The target is a bacterial SCP2 domain-containing protein.

Target sequence: MSGFSPKFRLSSHTLQIGIESVSGINTIQELQKRFKPEAARNVSATYLFAVRGQGGSMVLTKINDGEVSFEDVSNDANPNGKADCVISVNSDDLKQILEGNMSAMTAALSGVLAIEGELGLAMQLVPIFFDGQALM

Starting minibinder sequence: SLEDAILAIKAHNTMIQIVYLILKAKKTAKASSGKRRKQLEALVEEIRYNAEDIAKKIKNAKTRKQSQKTLQKAIRKHAEFKRKFKKIMA

The two are predicted to dock like this:
């Protein structure tokens, strides 16, 4: 039996490794890691995380009574239209927030995190995704 | 200690209230025009400046006395900003 023709998948894998070493964050993965279902009880809201810059994406996040779903909507024509709140941030700044070098509260205060829409619903994100890193 | 934890929670909650207020003032300013919009924009800048100063002091506080003083300032400023916002919207 011949071994078959080698399709060199190493170049695709190597390129992906190189992109990951340069690119910033995986927004869905980072939000999934931080989701606290107990803080999301009695919450029913749709959020759009609009991450700008290198490695950025647009992530539609739906919360319903302790459950969450994430959808990458970067290629949608009108992603804002389905969200109760839009949270906009540069990729580098989001990395600083997620690493604990800047609190989400400080970022919102300064405009680093831009928040539009239903502000009461936006404030609920603090205990849901940012509780452990929300202090100054 | 329990007292230190309670102070931190109160400071955190007060700062959340200030952040909510600045966001509401920004949103209301965008929906306003003329003198009201100018007054709201000025209030937004006043809130931002004072809240950034308070946040820095919370981060840098090294004693319980410093933490208590900063919390009292945060509470007083929040109440002041609420009064100013209410007056603009009257």
């Amino acid at each position: 039996m011949s071994g078959f023709s080698p399709k060199f998948r190493l170049s695709s894998h190597t390129l992906q490794i190189g992109i990951e070493s340069v690119s910033g964050i995986n927004t869905i993965q980072e939000l999934q890691k931080r989701f606290k279902p107990e803080a999301a009880r009695n919450v029913s809201a749709t959020y759009l995380f609009a991450v700008r810059g290198q490695g950025g994406s647009m992530v539609l996040t739906k919360i319903n009574d302790g459950e969450v779903s994430f959808e990458d909507v970067s290629n949608d024509a009108n992603p804002n239209g389905k969200a109760d709140c839009v949270i906009s941030v540069n990729s580098d700044d989001l990395k600083q927030i997620l690493e604990g070098n800047m609190s989400a509260m400080t970022a919102a205060l300064s405009g680093v995190l831009a928040i539009e829409g239903e502000l009461g619903l936006a404030m609920q994100l603090v205990p849901i995704f940012f509780d452990g890193q929300a202090l100054m | 200690s329990l007292e230190d934890a309670i102070l931190a929670i109160k400071a955190h909650n007060t700062m959340i209230q200030i952040v909510y207020l600045i966001l509401k003032a920004k949103k209301t300013a965008k929906a306003s025009s003329g003198k009201r919009r100018k007054q709201l924009e000025a209030l937004v800048e006043e809130i931002r400046y004072n809240a950034e100063d308070i946040a820095k002091k919370i981060k840098n506080a090294k004693t319980r006395k410093q933490s208590q003083k900063t919390l009292q300032k945060a509470i007083r400023k929040h109440a002041e900003f609420k009064r100013k916002f209410k007056k603009i919207m009257a």

All structures and outcomes here are computed predictions, not verified by measurement.

## Variant 1: Tyr20Ala, Arg48Met

Think of Tyr20Ala with Arg48Met as a large downgrade to predicted binding. In the starting binder, Tyr20 on helix 1 rests against target Leu119 and Met123, while Arg48 on helix 2 grazes target Leu109. The variant cannot be placed reliably on the target. Losing the aromatic ring is a plausible cause, but neither substitution is isolated. The start remains the working design.

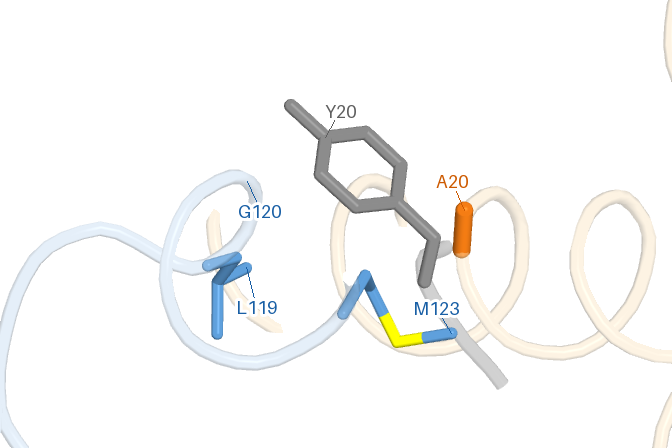
Tyr20Ala beside target Leu119, Gly120 and Met123, with the old side chain gray, the new one orange and target residues blue. These views use one predicted model apiece and draw its polar contacts as dashes; the description keeps to bonds found in a majority of the models.

## Variant 2: His12Leu

The binder is altered by His12Leu, and its modelled grip is greatly loosened. His12 on helix 1 lies against target Met105 and Leu135. Leucine might seem to suit these nonpolar partners, yet no dependable complex emerges, suggesting that the ring's shape or polarity matters. His12 stays.

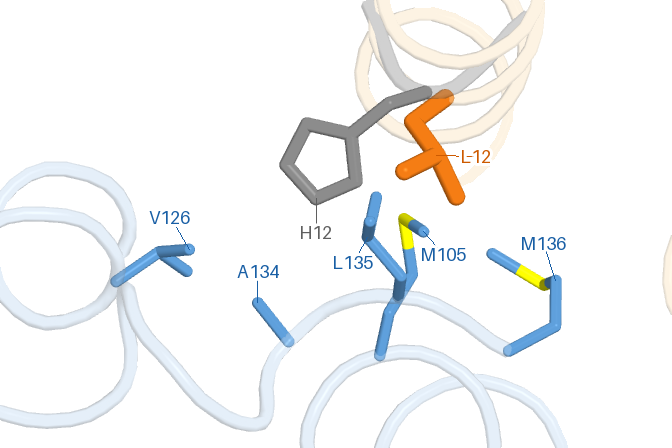
His12Leu, overlaid on the earlier pose, near target Met105, Val126 and Leu135.

## Variant 3: Met15Asn

In the prediction, Met15Asn appears to compromise binding severely. Met15 on helix 1 nestles against target Met105 and Met136, whereas the variant finds no clear binding position. A short, polar amide is probably a poor partner for these greasy side chains. Met15 is retained.

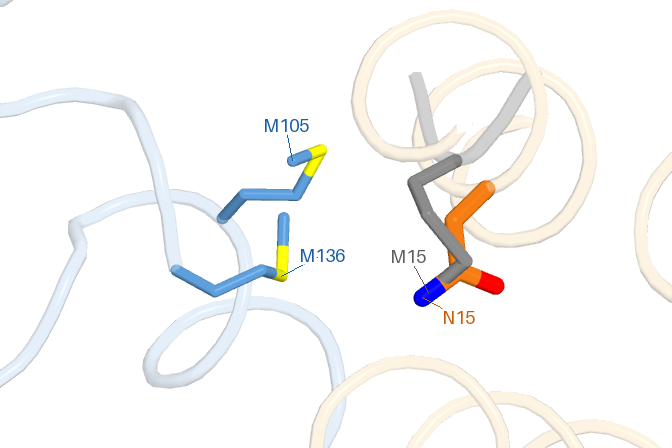
Met15Asn, overlaid on the earlier pose, beside target Met105 and Met136.

## Variant 4: Lys24Phe

Set against the working design, the Lys24Phe variant has far inferior predicted binding. Lys24 on helix 1 only brushes target Leu119, yet phenylalanine leaves the binder's placement uncertain. So light a contact does not explain the loss. The substitution is dropped.

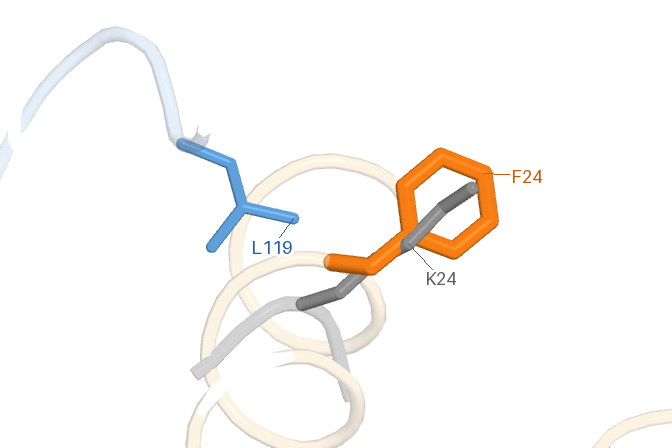
Lys24Phe next to target Leu119.

## Variant 5: Ile16Met

The likely effect of Ile16Met is much stronger binding in the model. Ile16 on helix 1 meets only target Met105; methionine keeps that contact and extends to target Met123 and Val126. Its longer, unbranched chain seems to reach nonpolar surface that isoleucine cannot. This becomes the working design.

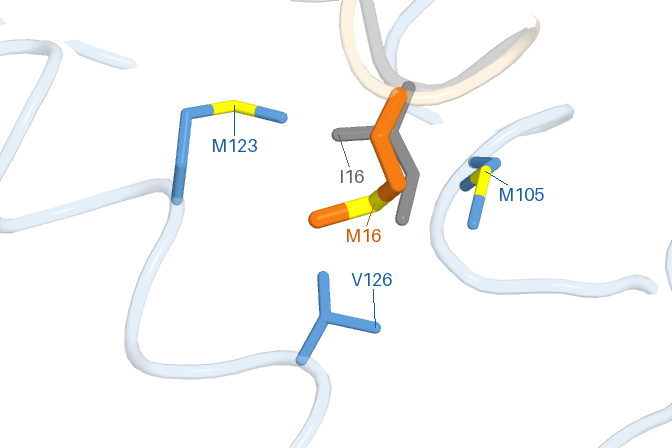
Ile16Met among target Met105, Met123 and Val126.

## Variant 6: Lys24Trp, Lys59Leu

Think of Lys24Trp with Lys59Leu as a steep downgrade to expected binding. Binder Lys24 skims target Leu119, and Lys59 on helix 2 leans on target Met136. Replacing them yields no trustworthy complex. The result echoes Lys24Phe, though the change at 59 may also contribute. Both lysines stay.

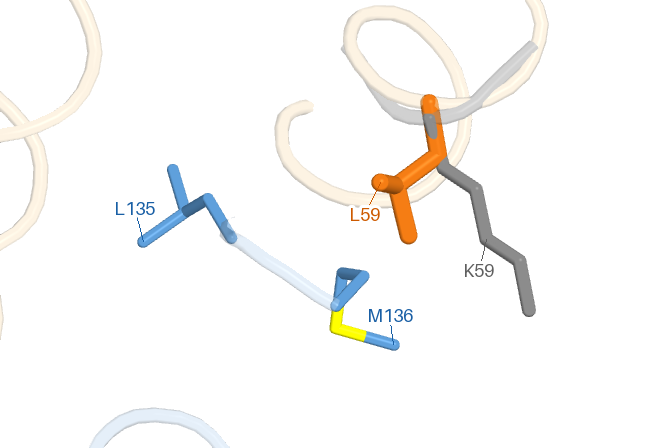
Lys59Leu, overlaid on the earlier pose, near target Leu135 and Met136.

## Variant 7: His12Thr, Ile58Phe

His12Thr and Ile58Phe alter the binder together, and its predicted hold is loosened sharply. Where His12 sits firmly on target Met105, the smaller threonine only grazes Met105 and Leu135. On helix 2, Phe58 keeps isoleucine's contact with target Leu135 and adds Met136, while binder Lys27 loses target Leu119. Weaker packing at 12 may outweigh the added contact, but the effects are not separated. Neither is kept.

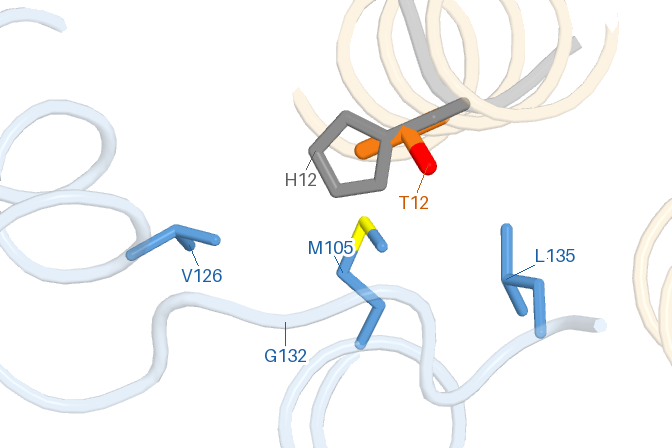
His12Thr with target Met105, Val126, Gly132 and Leu135.

## Variant 8: Ile22Trp, Arg48Leu

By the calculation, Ile22Trp with Arg48Leu appears to compromise binding badly. Ile22 on helix 1 contacts target Leu109, and binder Arg48 lies along target Ser110. With no reliable placement for the variant, added bulk at 22 cannot be distinguished from the loss of a long, polar chain at 48. The pair is discarded.

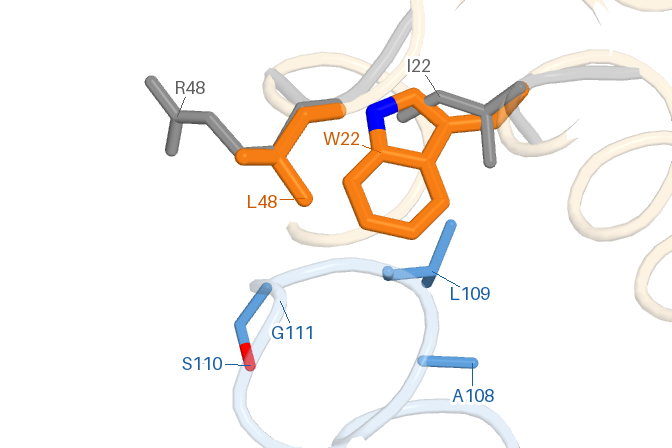
Ile22Trp and Arg48Leu, overlaid on the earlier pose, by target Ala108, Leu109, Ser110 and Gly111.

## Variant 9: Lys27Gln, Glu52Leu

Compared with the working design, the variant carrying Lys27Gln and Glu52Leu shows far superior computed binding. On helix 1, Gln27 preserves lysine's hydrogen bond to the target Gly117 backbone and its contact with Leu119. On helix 2, Glu52 hardly reaches target Ser110, whereas Leu52 settles against target Leu109.

Binder Lys24 also gains packing with target Leu119, and binder Arg48 forms a hydrogen bond to the target Leu109 backbone. Trading a charge for a hydrophobic chain beside Leu109 is an appealing explanation, though it is not tested alone. Both substitutions enter the working design.

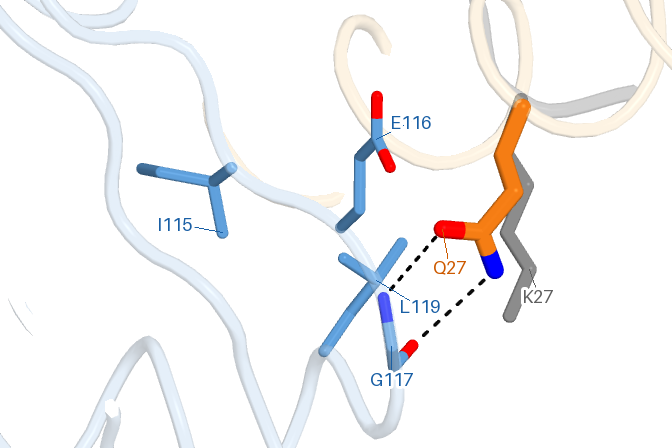
Lys27Gln beside target Ile115, Glu116, Gly117 and Leu119.

## Variant 10: Leu23Lys, Ala51Met

The expected effect of Leu23Lys with Ala51Met is much weaker binding. Leu23 on helix 1 fits against target Ile115 and Leu119, and Ala51 on helix 2 against target Leu109. The variant has no well-defined bound position. A buried charge at 23 or crowding at 51 could each be responsible. Neither is carried forward.

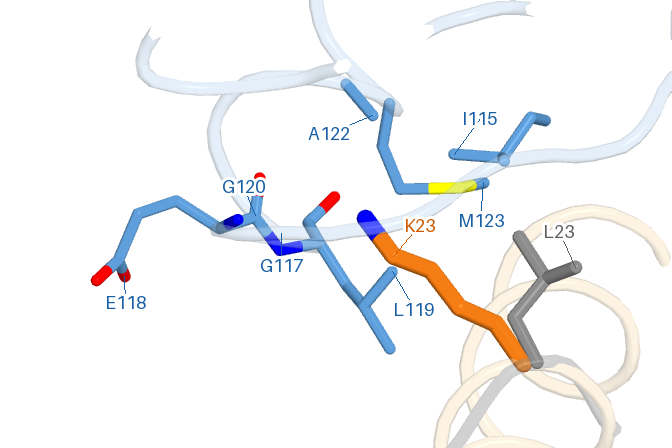
Leu23Lys, overlaid on the earlier pose, near target Ile115, Leu119 and Met123.

## Variant 11: Ala51Met

Think of Ala51Met alone as a major downgrade to modelled binding. Residue 51 leaves target Leu109 for Met136, and the interface shifts. Binder Tyr20, Ile22 and Leu23 pick up target Gly120, Leu109 and Ala108, respectively. However, binder Val19 loses target Leu109, Leu23 loses target Ile115, and Gln27 loses its bond to target Gly117. Methionine seems too large for this spot and could account for the previous result by itself. Ala51 stays.

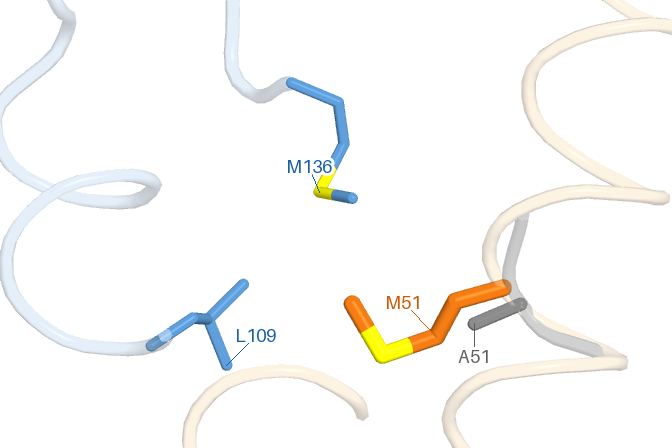
Ala51Met with target Leu109 and Met136, the old binder overlaid on the new pose.

## Variant 12: Met15Val, Tyr20Leu

The binder takes Met15Val and Tyr20Leu, and its computed grip becomes far looser. Residue 15 trades target Met105 for Met136, Leu20 retains tyrosine's contacts with target Leu119 and Met123, and binder Lys24 slips off Leu119. Valine's shorter reach and lower helix propensity may matter, as may the missing ring at 20. Both are dropped.

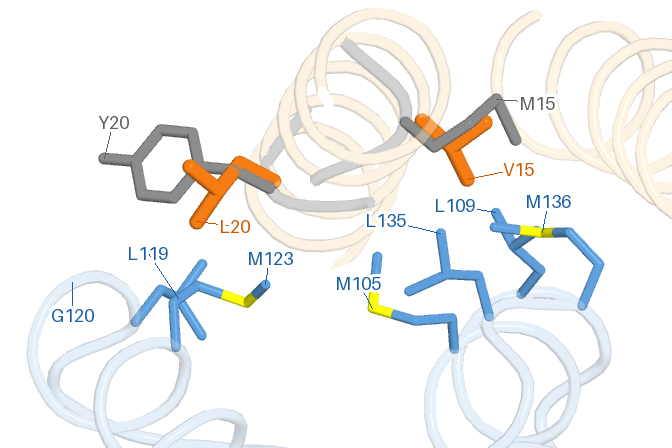
Tyr20Leu and Met15Val with target residues including Met105, Leu119, Met123 and Met136.

## Variant 13: Met16Ile, Lys30Glu

According to the model, Met16Ile with Lys30Glu appears to compromise binding. Binder residue 16 keeps target Met105 but gives up Met123 and Val126, and binder Tyr20 also loses Met123. Further along helix 1, reversing the charge of Lys30 removes its salt bridge to target Glu116 and leaves no lasting contact. Either change could contribute, and neither is kept.

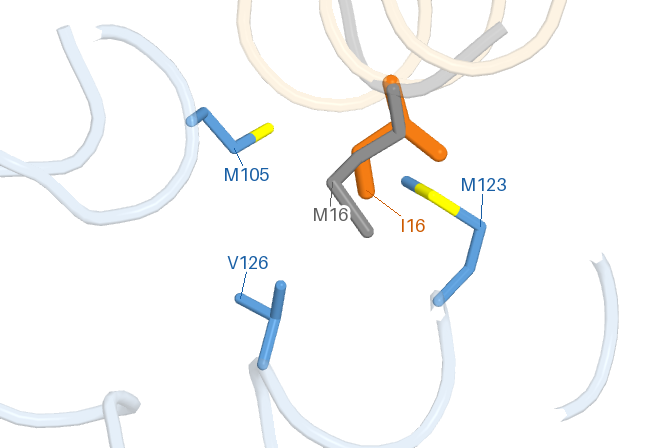
Met16Ile beside target Met105, Met123 and Val126.

## Variant 14: Ala11Ile, Lys26Met

The variant with Ala11Ile and Lys26Met is set against the working design, and its predicted binding is about the same. On helix 1, Ala11 has no stable partner, and isoleucine just brushes target Leu135. Lys26 skims target Ala108, Leu109 and Gly111, while methionine skims only Ala108 and Leu109. Both positions seem peripheral, and the working design is unchanged.

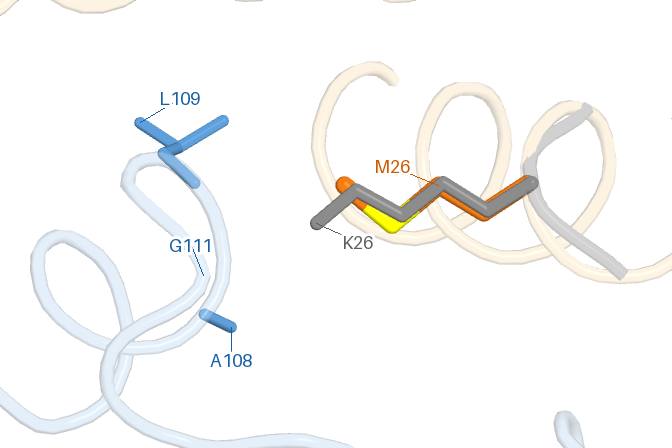
Lys26Met near target Ala108, Leu109 and Gly111.

## Variant 15: Met16Ile

The predicted effect of Met16Ile alone is that binding gets weaker. Close packing with target Met105, Met123 and Val126 dwindles to glancing contact with Met105 and Met123. This supports the value of methionine's reach and leaves the worth of the binder's Lys30 salt bridge unresolved. Met16 remains.

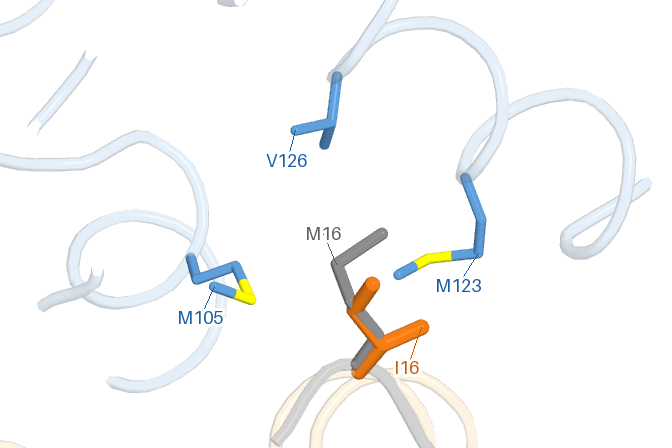
Met16Ile alone, with target Met105, Met123 and Val126.

## Variant 16: Ile22Phe, Ala55Leu

Think of Ile22Phe with Ala55Leu as an upgrade to predicted binding. In the working design, Ile22 only grazes target Leu109, whereas phenylalanine presses against it. On helix 2, Ala55 scarcely meets target Met136, while leucine engages target Met105 and Leu135. Binder Leu52 also gains target Thr106. Both larger side chains plausibly fill gaps over nonpolar surface, and they join the working design together.

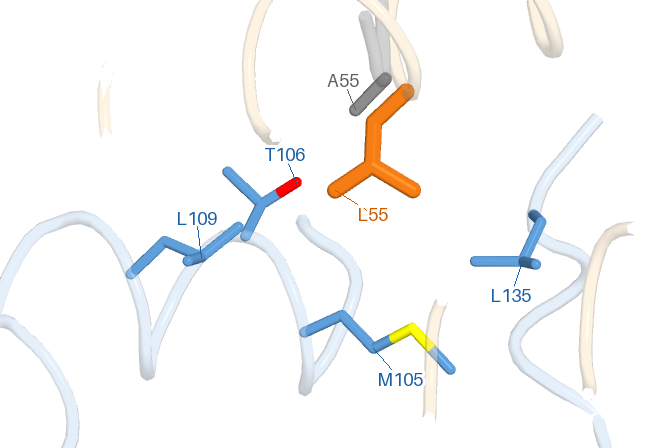
Ala55Leu among target Met105, Thr106, Leu109 and Leu135.

## Variant 17: Leu7Arg, Phe22Trp

The binder is altered by Leu7Arg and Phe22Trp, and its modelled grip stays much as it was. Position 7 on helix 1 makes no lasting target contact either way. Trp22 keeps target Leu109 and adds Ala108, but binder His12 loses target Met105, and binder Arg48 exchanges its hydrogen bond to Leu109 for packing. Gains and losses may cancel, and the pair is not adopted. Tolerance of Trp22 here casts suspicion on Arg48Leu in variant 8, although the surrounding sequence differs.

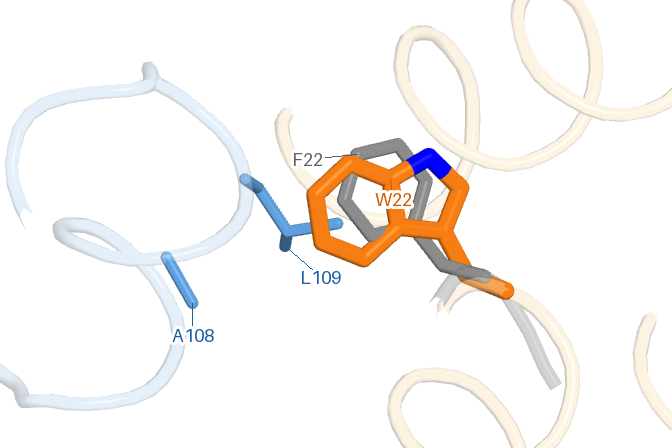
Phe22Trp beside target Ala108 and Leu109.

## What the predictions favor

The best design is variant 16, which carries Ile16Met, Ile22Phe, Lys27Gln, Glu52Leu and Ala55Leu. Its interface is confidently modelled, and its predicted binding is far better than that of the start.

Final sequence: SLEDAILAIKAHNTMMQIVYLFLKAKQTAKASSGKRRKQLEALVEEIRYNALDILKKIKNAKTRKQSQKTLQKAIRKHAEFKRKFKKIMA

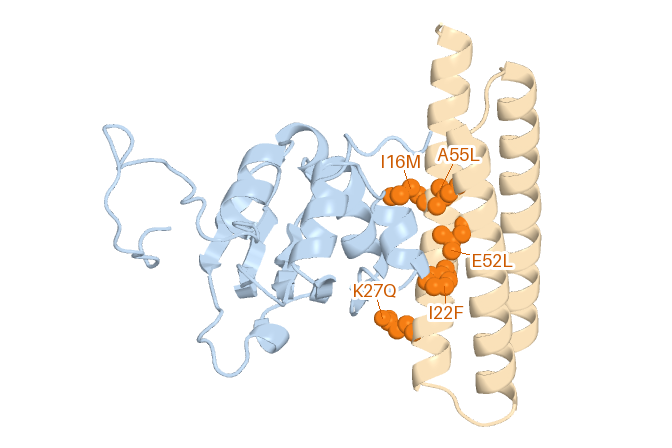
The final complex, with the target pale blue, the binder pale orange and side chains that differ from the start as orange spheres.

The predictions favor a largely hydrophobic face spread over two helices. Around target Met105 and Leu135, they prefer the binder's His12 and Met15, with a flexible Met16 reaching target Met123 and Val126. Binder Val19, Tyr20 and Leu23 continue this face toward target Leu119 and Ile115, and binder Ile58 covers target Leu135 and Met136. Target Leu109 is best enclosed by an aromatic residue at 22, a small alanine at 51 and leucine at 52, with binder Leu55 nearby against Met105. The gains at 22, 52 and 55 rest on paired substitutions.

Polar binder side chains complete the interface: Gln27 and Arg48 bond to the target backbone at Gly117 and Leu109, and Lys30 pairs with target Glu116, though their separate value is untested.

Single substitutions argue against leucine at 12, asparagine at 15, isoleucine at 16, phenylalanine at 24 and methionine at 51. Paired ones suggest caution about removing the ring at 20 or the arginine at 48. Added hydrophobic bulk is expected to help only where it has both room to fit and a nonpolar partner within reach.